The target was NTF2-related export protein from a fruit fly of the melanogaster group, possibly just one domain of it, and the binder was a 68-residue helical minibinder.

Target sequence: MESAIKMNQNFESIGKTFVGQYYTRFDDPAKQNTLEELYSDTESLMTFDGHQILGGKKILEKIKSLQFKKINREISSVDSQPSLDGAVMVHVVGRLQCDKNPSIAFSQVFLLKPSKNTFYVVHDIFRIVPQSRD

Starting binder: PPSPLERRLSPFYREYAGLGLDEEQLWNLMQMIARIKGLDLSDPEAVEELRRAFRGAARDYEERRRRQ

A model of the two together, with the target as the first chain:
């Protein structure tokens, strides 16, 4: 039945592989331009620490605007779940150290949607995590 | 001379000088947070958001150091 919802049985490996690929590209400024192909220019929405950015071109512009020359990333956890229509939801918690600055905790969520033989990011939510309630 | 913004913020990040970070590192952390969050620091509400986020990051850094 073509309309039947299909859950991706390989969600854990897909999530782990994607996270490795994504951050390898993100954390090396020479590779950041290659992030654009992981997004759709019409469908992909990033919420970057509360600010919404639509489209892969604008998302890449935001990432490059941060102008960090070196990023060291420590992943604490990667959790993946299957979603509707073969999509995979991925939640990452960790820390990042940009340039020589002190490290900071972050959380990031990806919703990966299948397209032909690969996945692209349709939703991306990034936030630096430790906040004072005061 | 330091900008009005630097003068406004330096007493705040100096409060955390005892955490194993020097003042340059503390100022760099504060600037990094402001850049990530896209804060317009001419807006007093954005400055208060920066101070809250910085305080959280500094406390987290201190807690992380204690485990090591």
């Amino acid at each position: 039945m073509e309309s039947a919802i299909k859950m991706n049985q390989n969600f854990e490996s897909i999530g782990k592989t994607f996270v490795g690929q994504y951050y390898t590209r993100f954390d090396d400024p020479a590779k950041q331009n290659t992030l654009e192909e992981l997004y759709s220019d019409t469908e992909s929405l990033m919420t970057f620490d509360g600010h919404q950015i639509l489209g892969g071109k604008k998302i890449l512009e935001k990432i490059k605007s941060l102008q960090f020359k070196k990023i060291n990333r420590e992943i604490s956890s990667v959790d993946s779940q299957p979603s509707l229509d073969g999509a995979v939801m991925v939640h990452v918690v960790g820390r990042l150290q940009c340039d020589k600055n002190p490290s900071i905790a972050f959380s990031q969520v990806f919703l990966l949607k299948p397209s032909k033989n690969t996945f692209y990011v349709v939703h991306d939510i990034f936030r630096i995590v430790p906040q004072s309630r005061d | 001379p330091p900008s009005p913004l630097e003068r406004r913020l330096s007493p705040f990040y100096r409060e955390y000088a005892g955490l194993g970070l020097d003042e340059e590192q503390l100022w760099n952390l504060m600037q990094m947070i402001a850049r990530i969050k896209g804060l317009d620091l001419s807006d007093p509400e954005a400055v208060e958001e920066l101070r809250r986020a910085f305080r959280g990051a500094a406390r987290d850094y201190e807690e992380r150091r204690r485990r090591q």

The site on the target included strand residues F48, I104, F126 and I128, with helix residue L66 and loop residue F68 alongside. Around these lay the charged D49 and R95, the loop from N101 to S103, and the tail from V129 to D134. All structures and outcomes here came from computer prediction, and none was confirmed by experiment.

The starting binder, which was the first baseline, lay against the target mainly through helix 2, using L29, M32, I33, R35, I36 and K37. Its helix 3 added salt bridges, from D60 to target R95 and from R64 to target E74. Each design was made from the baseline of the moment and compared with it.

L19R/L29F came out far ahead in the prediction. Binder position 19, in a loop, had no lasting contact as either residue. On helix 2, L29 had rested only on target P102, whereas F29 also reached I104 and made a backbone hydrogen bond to N101, although binder I33 lost touch with I104. A broad ring spanning proline and isoleucine was the likely benefit, but the swaps were not separated. Both went into the baseline.

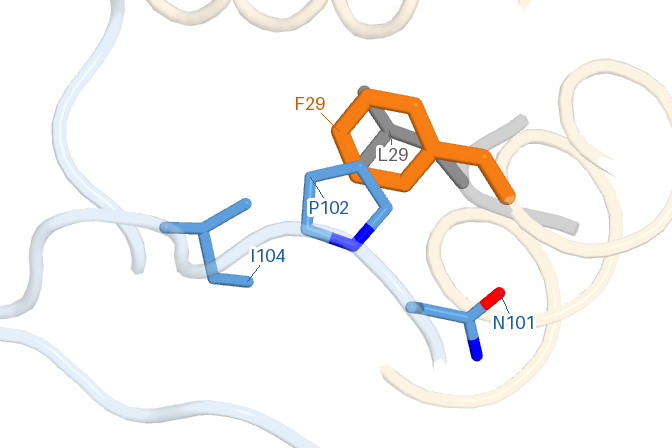
L29F beside target N101, P102 and I104, with the old side chain gray, the new one orange and target residues blue. Each close-up shows one of several predicted models, with close polar atoms joined by dashes; the text counts only contacts that most of the models share.

L21N/N28L fell far behind, and the model could not place the binder reliably. The binder's loop residue L21 had leaned on target P102, while N28 on helix 2 only grazed target N101. Losing a nonpolar partner for the proline may have hurt, though the contacts did not settle the cause.

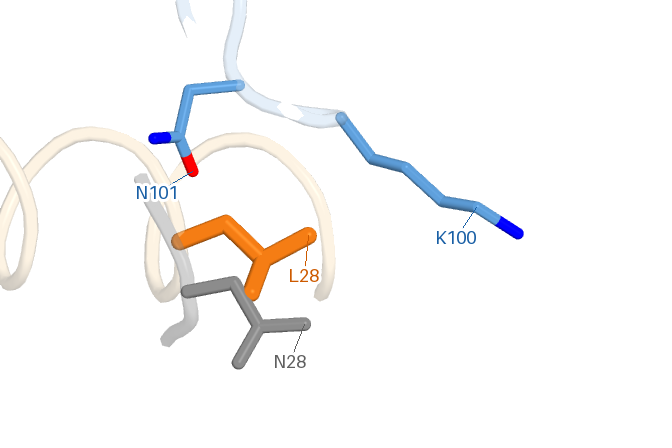
N28L near target K100 and N101.

R35F/D60Q also finished far behind, with no dependable binding mode. Binder R35 had lain against target L66 and F68, and D60 had paired with target R95. Glutamine could not keep that salt bridge, and phenylalanine lacked arginine's flexibility, so either swap could have been responsible.

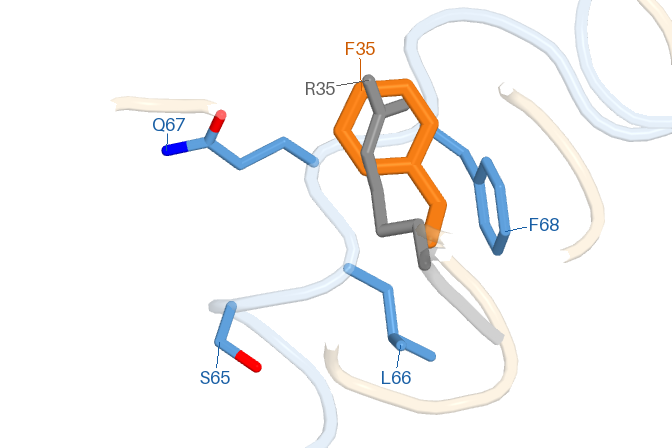
R35F with target S65, L66, Q67 and F68.

With N28T/R35F, the prediction again dropped far behind and the placement was uncertain. Binder N28 had little contact to lose, so suspicion fell on the swap shared with the previous design. A rigid ring at 35 may have fitted poorly beside target L66 and F68, although R35F was never tried alone.

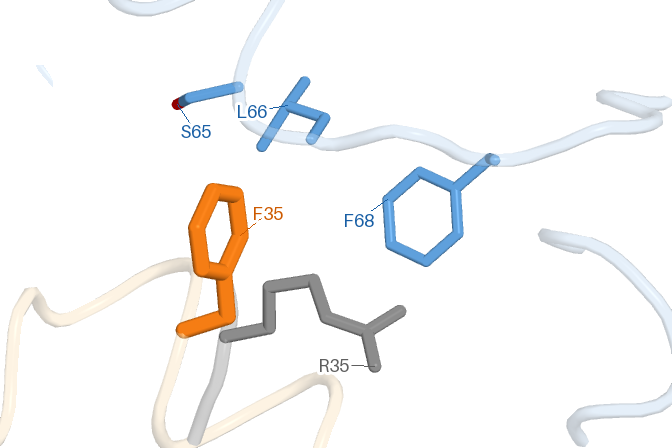
R35F next to target S65, L66 and F68.

L21D/I36F/G56E came out about level. Binder I36 had touched target F68 and I128, and the larger F36 added F48, L66, I104 and F126. Meanwhile D21 let go of target P102, and E56 on helix 3 lost the glycine's faint contact with the target's tail. The binder shifted, bringing its P11 and F12 onto target I128 to P130 but breaking the salt bridge between its D60 and target R95. Gains and losses may have cancelled, and the baseline stayed.

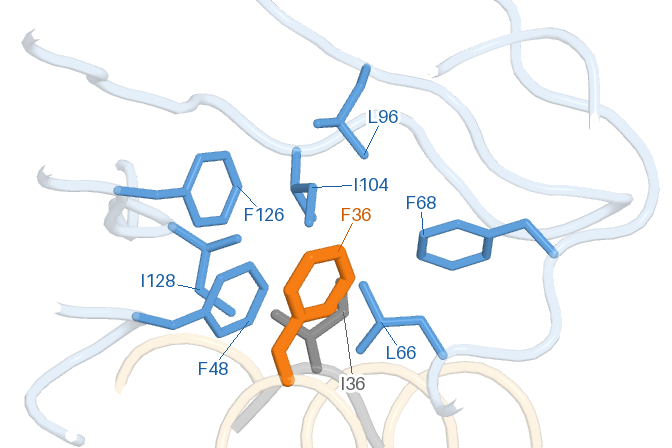
I36F among target F48, L66, F68, L96, I104, F126 and I128.

R8E/M32P came out ahead, which its immediate contacts did not explain. Binder M32 had nestled against target F68, C98, N101 and I104, while P32 merely brushed F68 and N101. On helix 1, position 8 went from having no partner to putting a negative charge near target D49.

The binder also moved, however. Its P11 settled on target P130 and its F12 on I128 and V129, and this new helix 1 surface may have outweighed the losses along helix 2, which included the hydrogen bond from binder F29. Both swaps were carried forward.

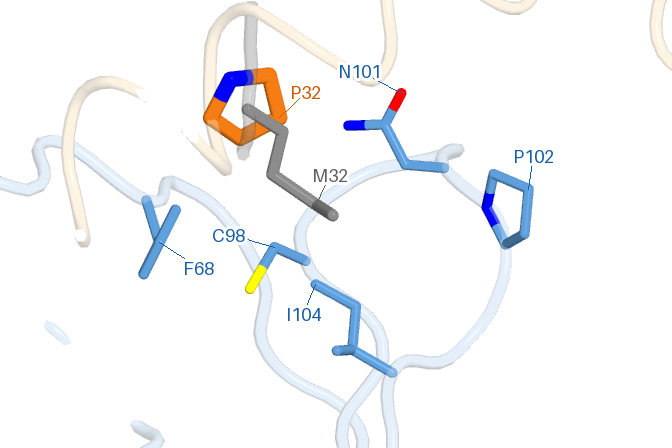
M32P facing target F68, C98, N101, P102 and I104.

E15R/P32L/I33R landed far behind the new baseline. On helix 1, E15 had hydrogen-bonded to the backbone of target Q131, and R15 stayed against that residue without the bond. Binder L32 reached target C98 and N101, but R33 barely met target I128, which I33 had packed against. The binder shifted, losing the contacts of its P11 with target P130 and its F12 with I128. Loosening helix 1 and putting a charge beside a hydrophobic strand were both plausible costs.

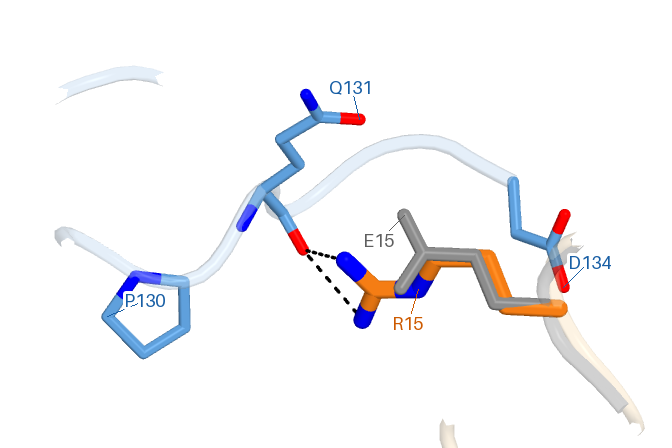
E15R near target P130, Q131 and D134, with the old binder laid onto the new pose.

P32H/R35E left the prediction essentially unchanged. Binder H32 fitted against target F68, C98 and N101 and hydrogen-bonded to N101, much more than proline had done. E35 gave up the arginine's light touch on target K62, S65 and L66. Arginine at 35 was therefore dispensable in this pairing, though a gain at 32 could have hidden a cost. Neither swap was kept.

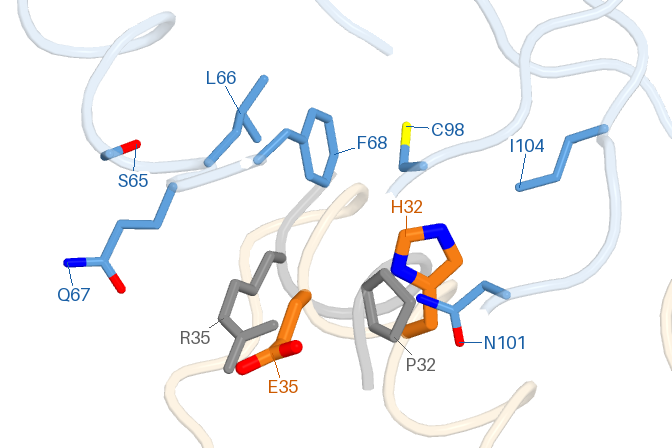
P32H and R35E with target S65 to F68, C98, N101 and I104.

R14M/E15G/K37L came out far behind, without a trustworthy pose. Binder R14 had only skimmed target S132 and D134, but E15 had held the backbone of target Q131 and K37 had formed a salt bridge with target D49. The replacement side chains could supply neither interaction, and glycine probably weakened helix 1 as well.

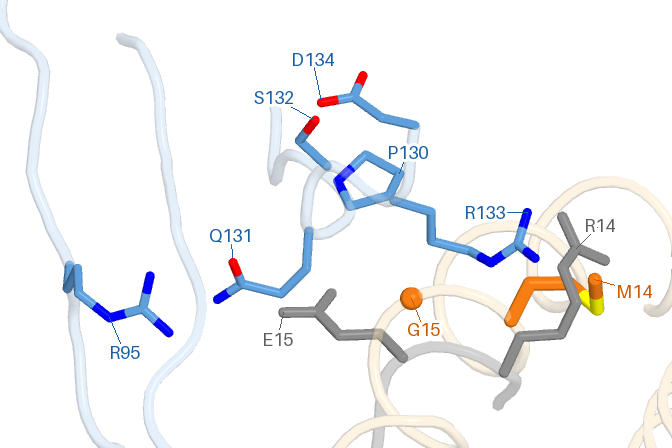
E15G and R14M near target R95 and P130 to D134.

F12L/I36Y trailed by a wide margin, and no convincing complex emerged. Binder F12 had covered target I128, V129 and P130, while I36 sat against target F48, D49, F68 and I128. Leucine offered less surface at 12. Since phenylalanine had fitted at 36, any trouble with tyrosine there more likely came from burying its hydroxyl than from the ring itself.

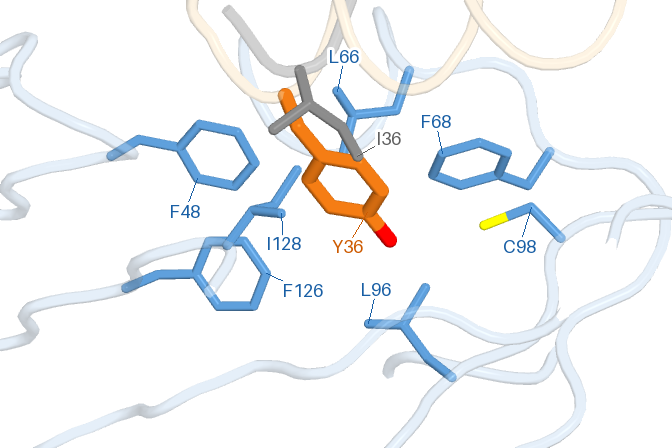
I36Y among target F48, L66, F68, L96, C98, F126 and I128.

R19K/L21N/G38L ended far behind too. Binder K19 remained near the positive target R95, just as R19 had, and N21 lost a faint contact with target P102. L38, in the loop after helix 2, actually gained packing on target H51 and K62. These contacts did not account for so large a drop, though the loop may have needed glycine's backbone freedom.

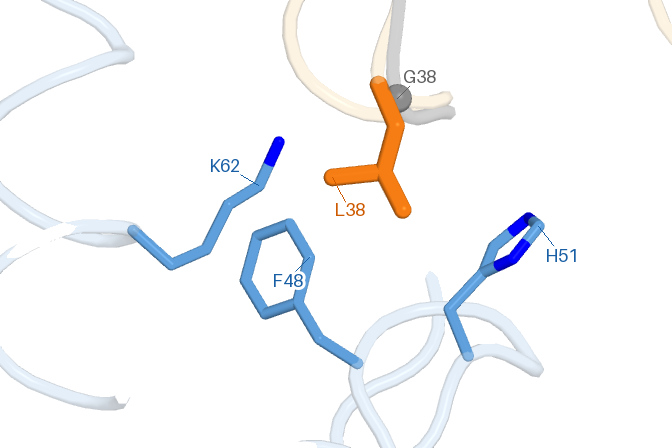
G38L beside target F48, H51 and K62.

For Y16T/N28R/R35D, the prediction was far behind and the binder's position unresolved. Y16 on helix 1 had rested on target P102 and hydrogen-bonded to the backbone of target S103, a reach threonine could hardly match. Binder N28 and R35 had been marginal contacts, so losing the tyrosine was the most obvious suspect, though not an isolated one.

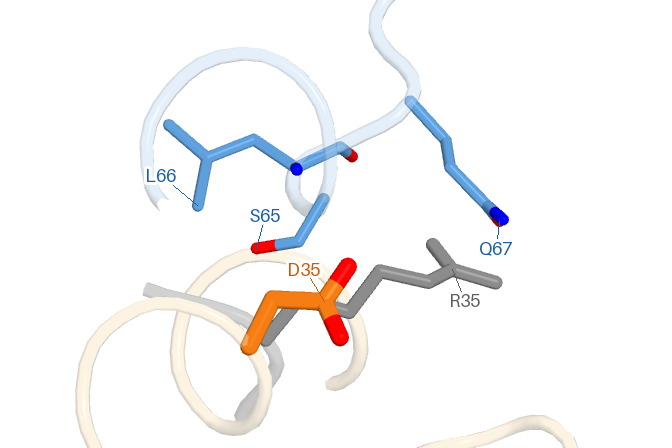
R35D near target S65, L66 and Q67, with the variant laid onto the earlier design's pose.

F29Y/R35T put the design far behind. Binder F29 had spanned target N101, P102 and I104, but Y29 kept only P102, while T35 settled against target L66. The lost contacts pointed toward position 29, where an added hydroxyl may have kept the ring from lying against the isoleucine.

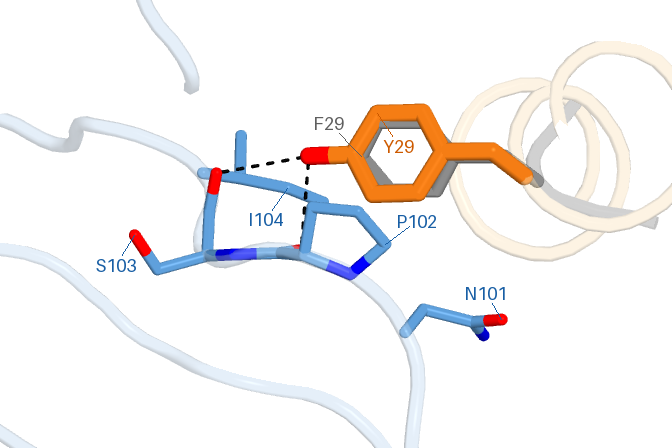
F29Y against target N101, P102, S103 and I104.

N28D/F29E likewise came out far behind. Binder D28 lost its slight contact with target N101, and E29 still touched target N101 and P102 but not I104. As with leucine and tyrosine at 29, missing I104 went with a poorer result than phenylalanine gave, suggesting that this spot suited a plain hydrophobic ring.

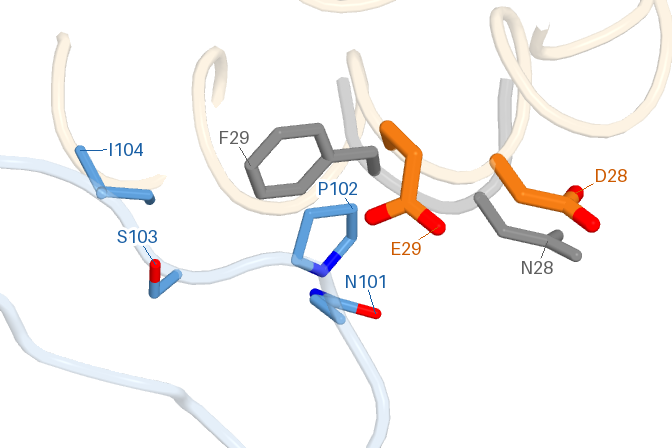
F29E and N28D beside target N101, P102, S103 and I104.

Y16F/R35A fell far behind in the prediction. Binder F16 stayed on target P102 and added I104, but without a hydroxyl it lost the hydrogen bond to the backbone of target S103. A35 grazed target K62 and L66 much as arginine had. That made the missing bond the likelier cause, in keeping with the threonine result, though a cost from alanine could not be excluded.

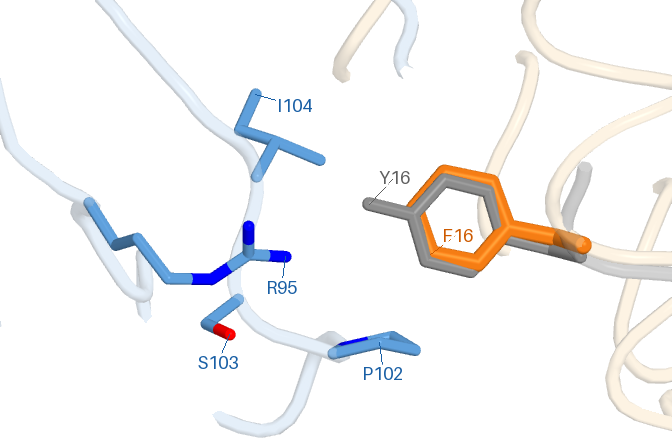
Y16F with target R95, P102, S103 and I104.

E8V/R19H/R35E finished far behind, with no reliable placement. The old contacts did not explain this: binder E8 and R19 had each sat near a like charge, target D49 and R95 respectively, and R35E had been tolerated alongside P32H.

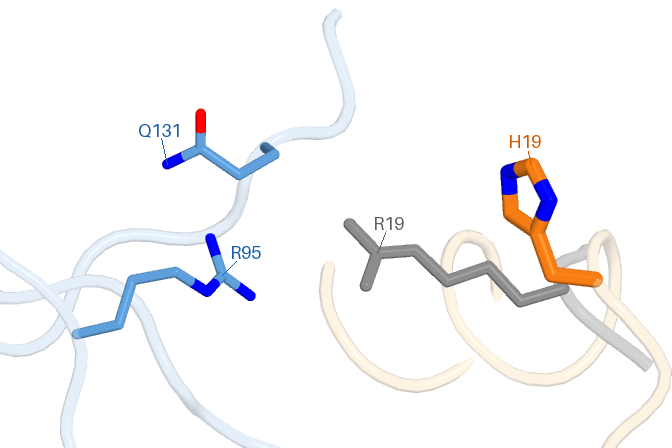
R19H near target R95 and Q131, with the variant laid onto the earlier design's pose.

I36F/K37S came out behind, though less dramatically. Binder F36 spread across target F48, L66, F68, F126 and I128, a wider hydrophobic footprint than isoleucine had. S37 made a backbone hydrogen bond to target H51 but gave up the lysine's salt bridge with target D49. Losing that charge pair probably cost more than the ring returned.

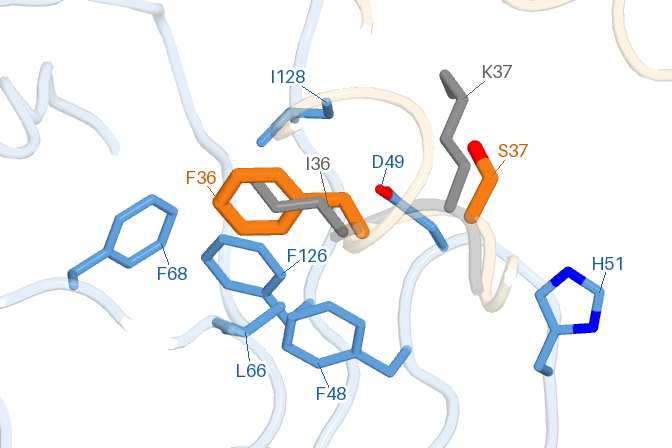
I36F and K37S with target F48, D49, H51, L66, F68, F126 and I128.

R35Q/I36Q slid far behind, and the model found no convincing way to dock it. Binder R35 had been peripheral, but I36 had faced target F48, F68 and I128. A polar amide would find few hydrogen-bond partners among those side chains, echoing the concern with tyrosine at 36.

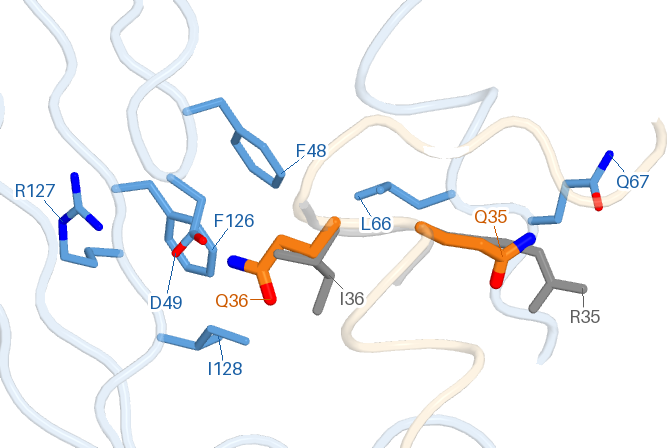
I36Q and R35Q near target F48, D49, L66, Q67 and F126 to I128, with the variant laid onto the earlier design's pose.

R19E/P32M/I36F came out ahead in the prediction. Binder E19 had no lasting contact, but it removed a positive charge from beside target R95. Restored M32 again lay against target F68, C98, N101 and I104, and F36 filled the space among target F48, L66, F68, I104, F126 and I128. Binder Y16 also gained hydrogen bonds to target R95 and S103. Unlike the earlier I36F designs, this one kept both L21 and K37, which may have let the extra packing pay off. No swap could be credited alone, and all three were kept.

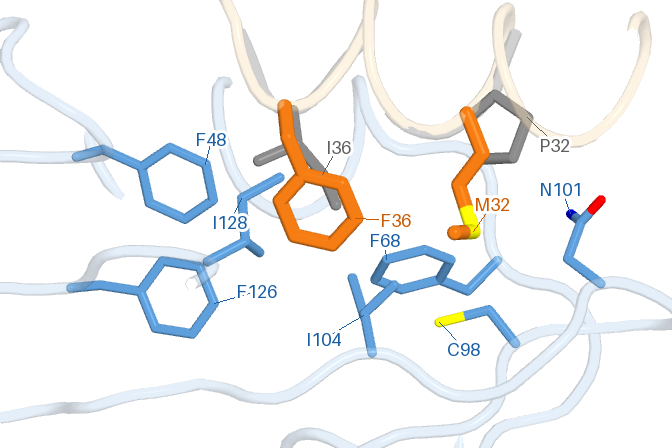
I36F and P32M among target F48, F68, C98, N101, I104, F126 and I128.

That design was the best overall, far ahead of the start and with a confidently predicted interface. Its net swaps were R8E/L19E/L29F/I36F.

Final binder: PPSPLERELSPFYREYAGEGLDEEQLWNFMQMIARFKGLDLSDPEAVEELRRAFRGAARDYEERRRRQ

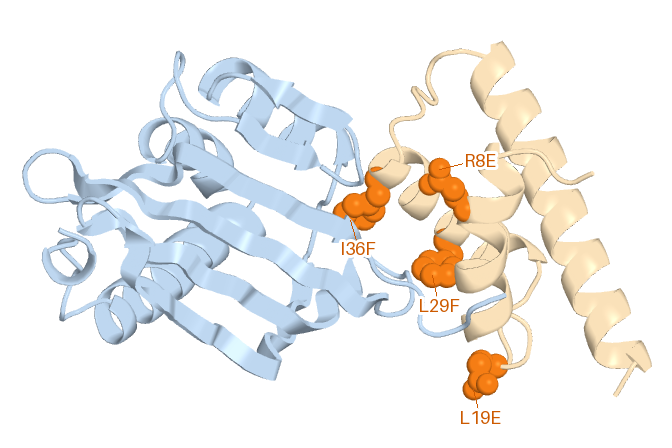
The whole final complex, with the target pale blue, the binder pale orange and side chains that differ from the start as orange spheres.

For this target, the predictions favored a hydrophobic face on binder helix 2: phenylalanine at 29 over target P102 and I104, isoleucine at 33 against I128, and phenylalanine at 36 in the patch around F48, F68 and F126. Methionine at binder position 32 packed well, but that position also tolerated proline and histidine. On helix 1, the favored residues were P11 and F12 against target I128 to P130, E15 for target R95 and the Q131 backbone, and Y16 with its hydroxyl directed at target S103. Around the edge, the best design kept binder L21 on target P102, paired K37 with target D49, and used R14 and R64 to meet target D134.

The predictions argued against polar or charged side chains at binder positions 29, 33 and 36, including tyrosine at 29 or 36, and against giving up the Y16 hydroxyl or the K37 charge. Keeping R35 and G38 and avoiding a positive charge at 19 looked prudent on weaker evidence. Every design combined swaps, so all of these single-position preferences remained inferences.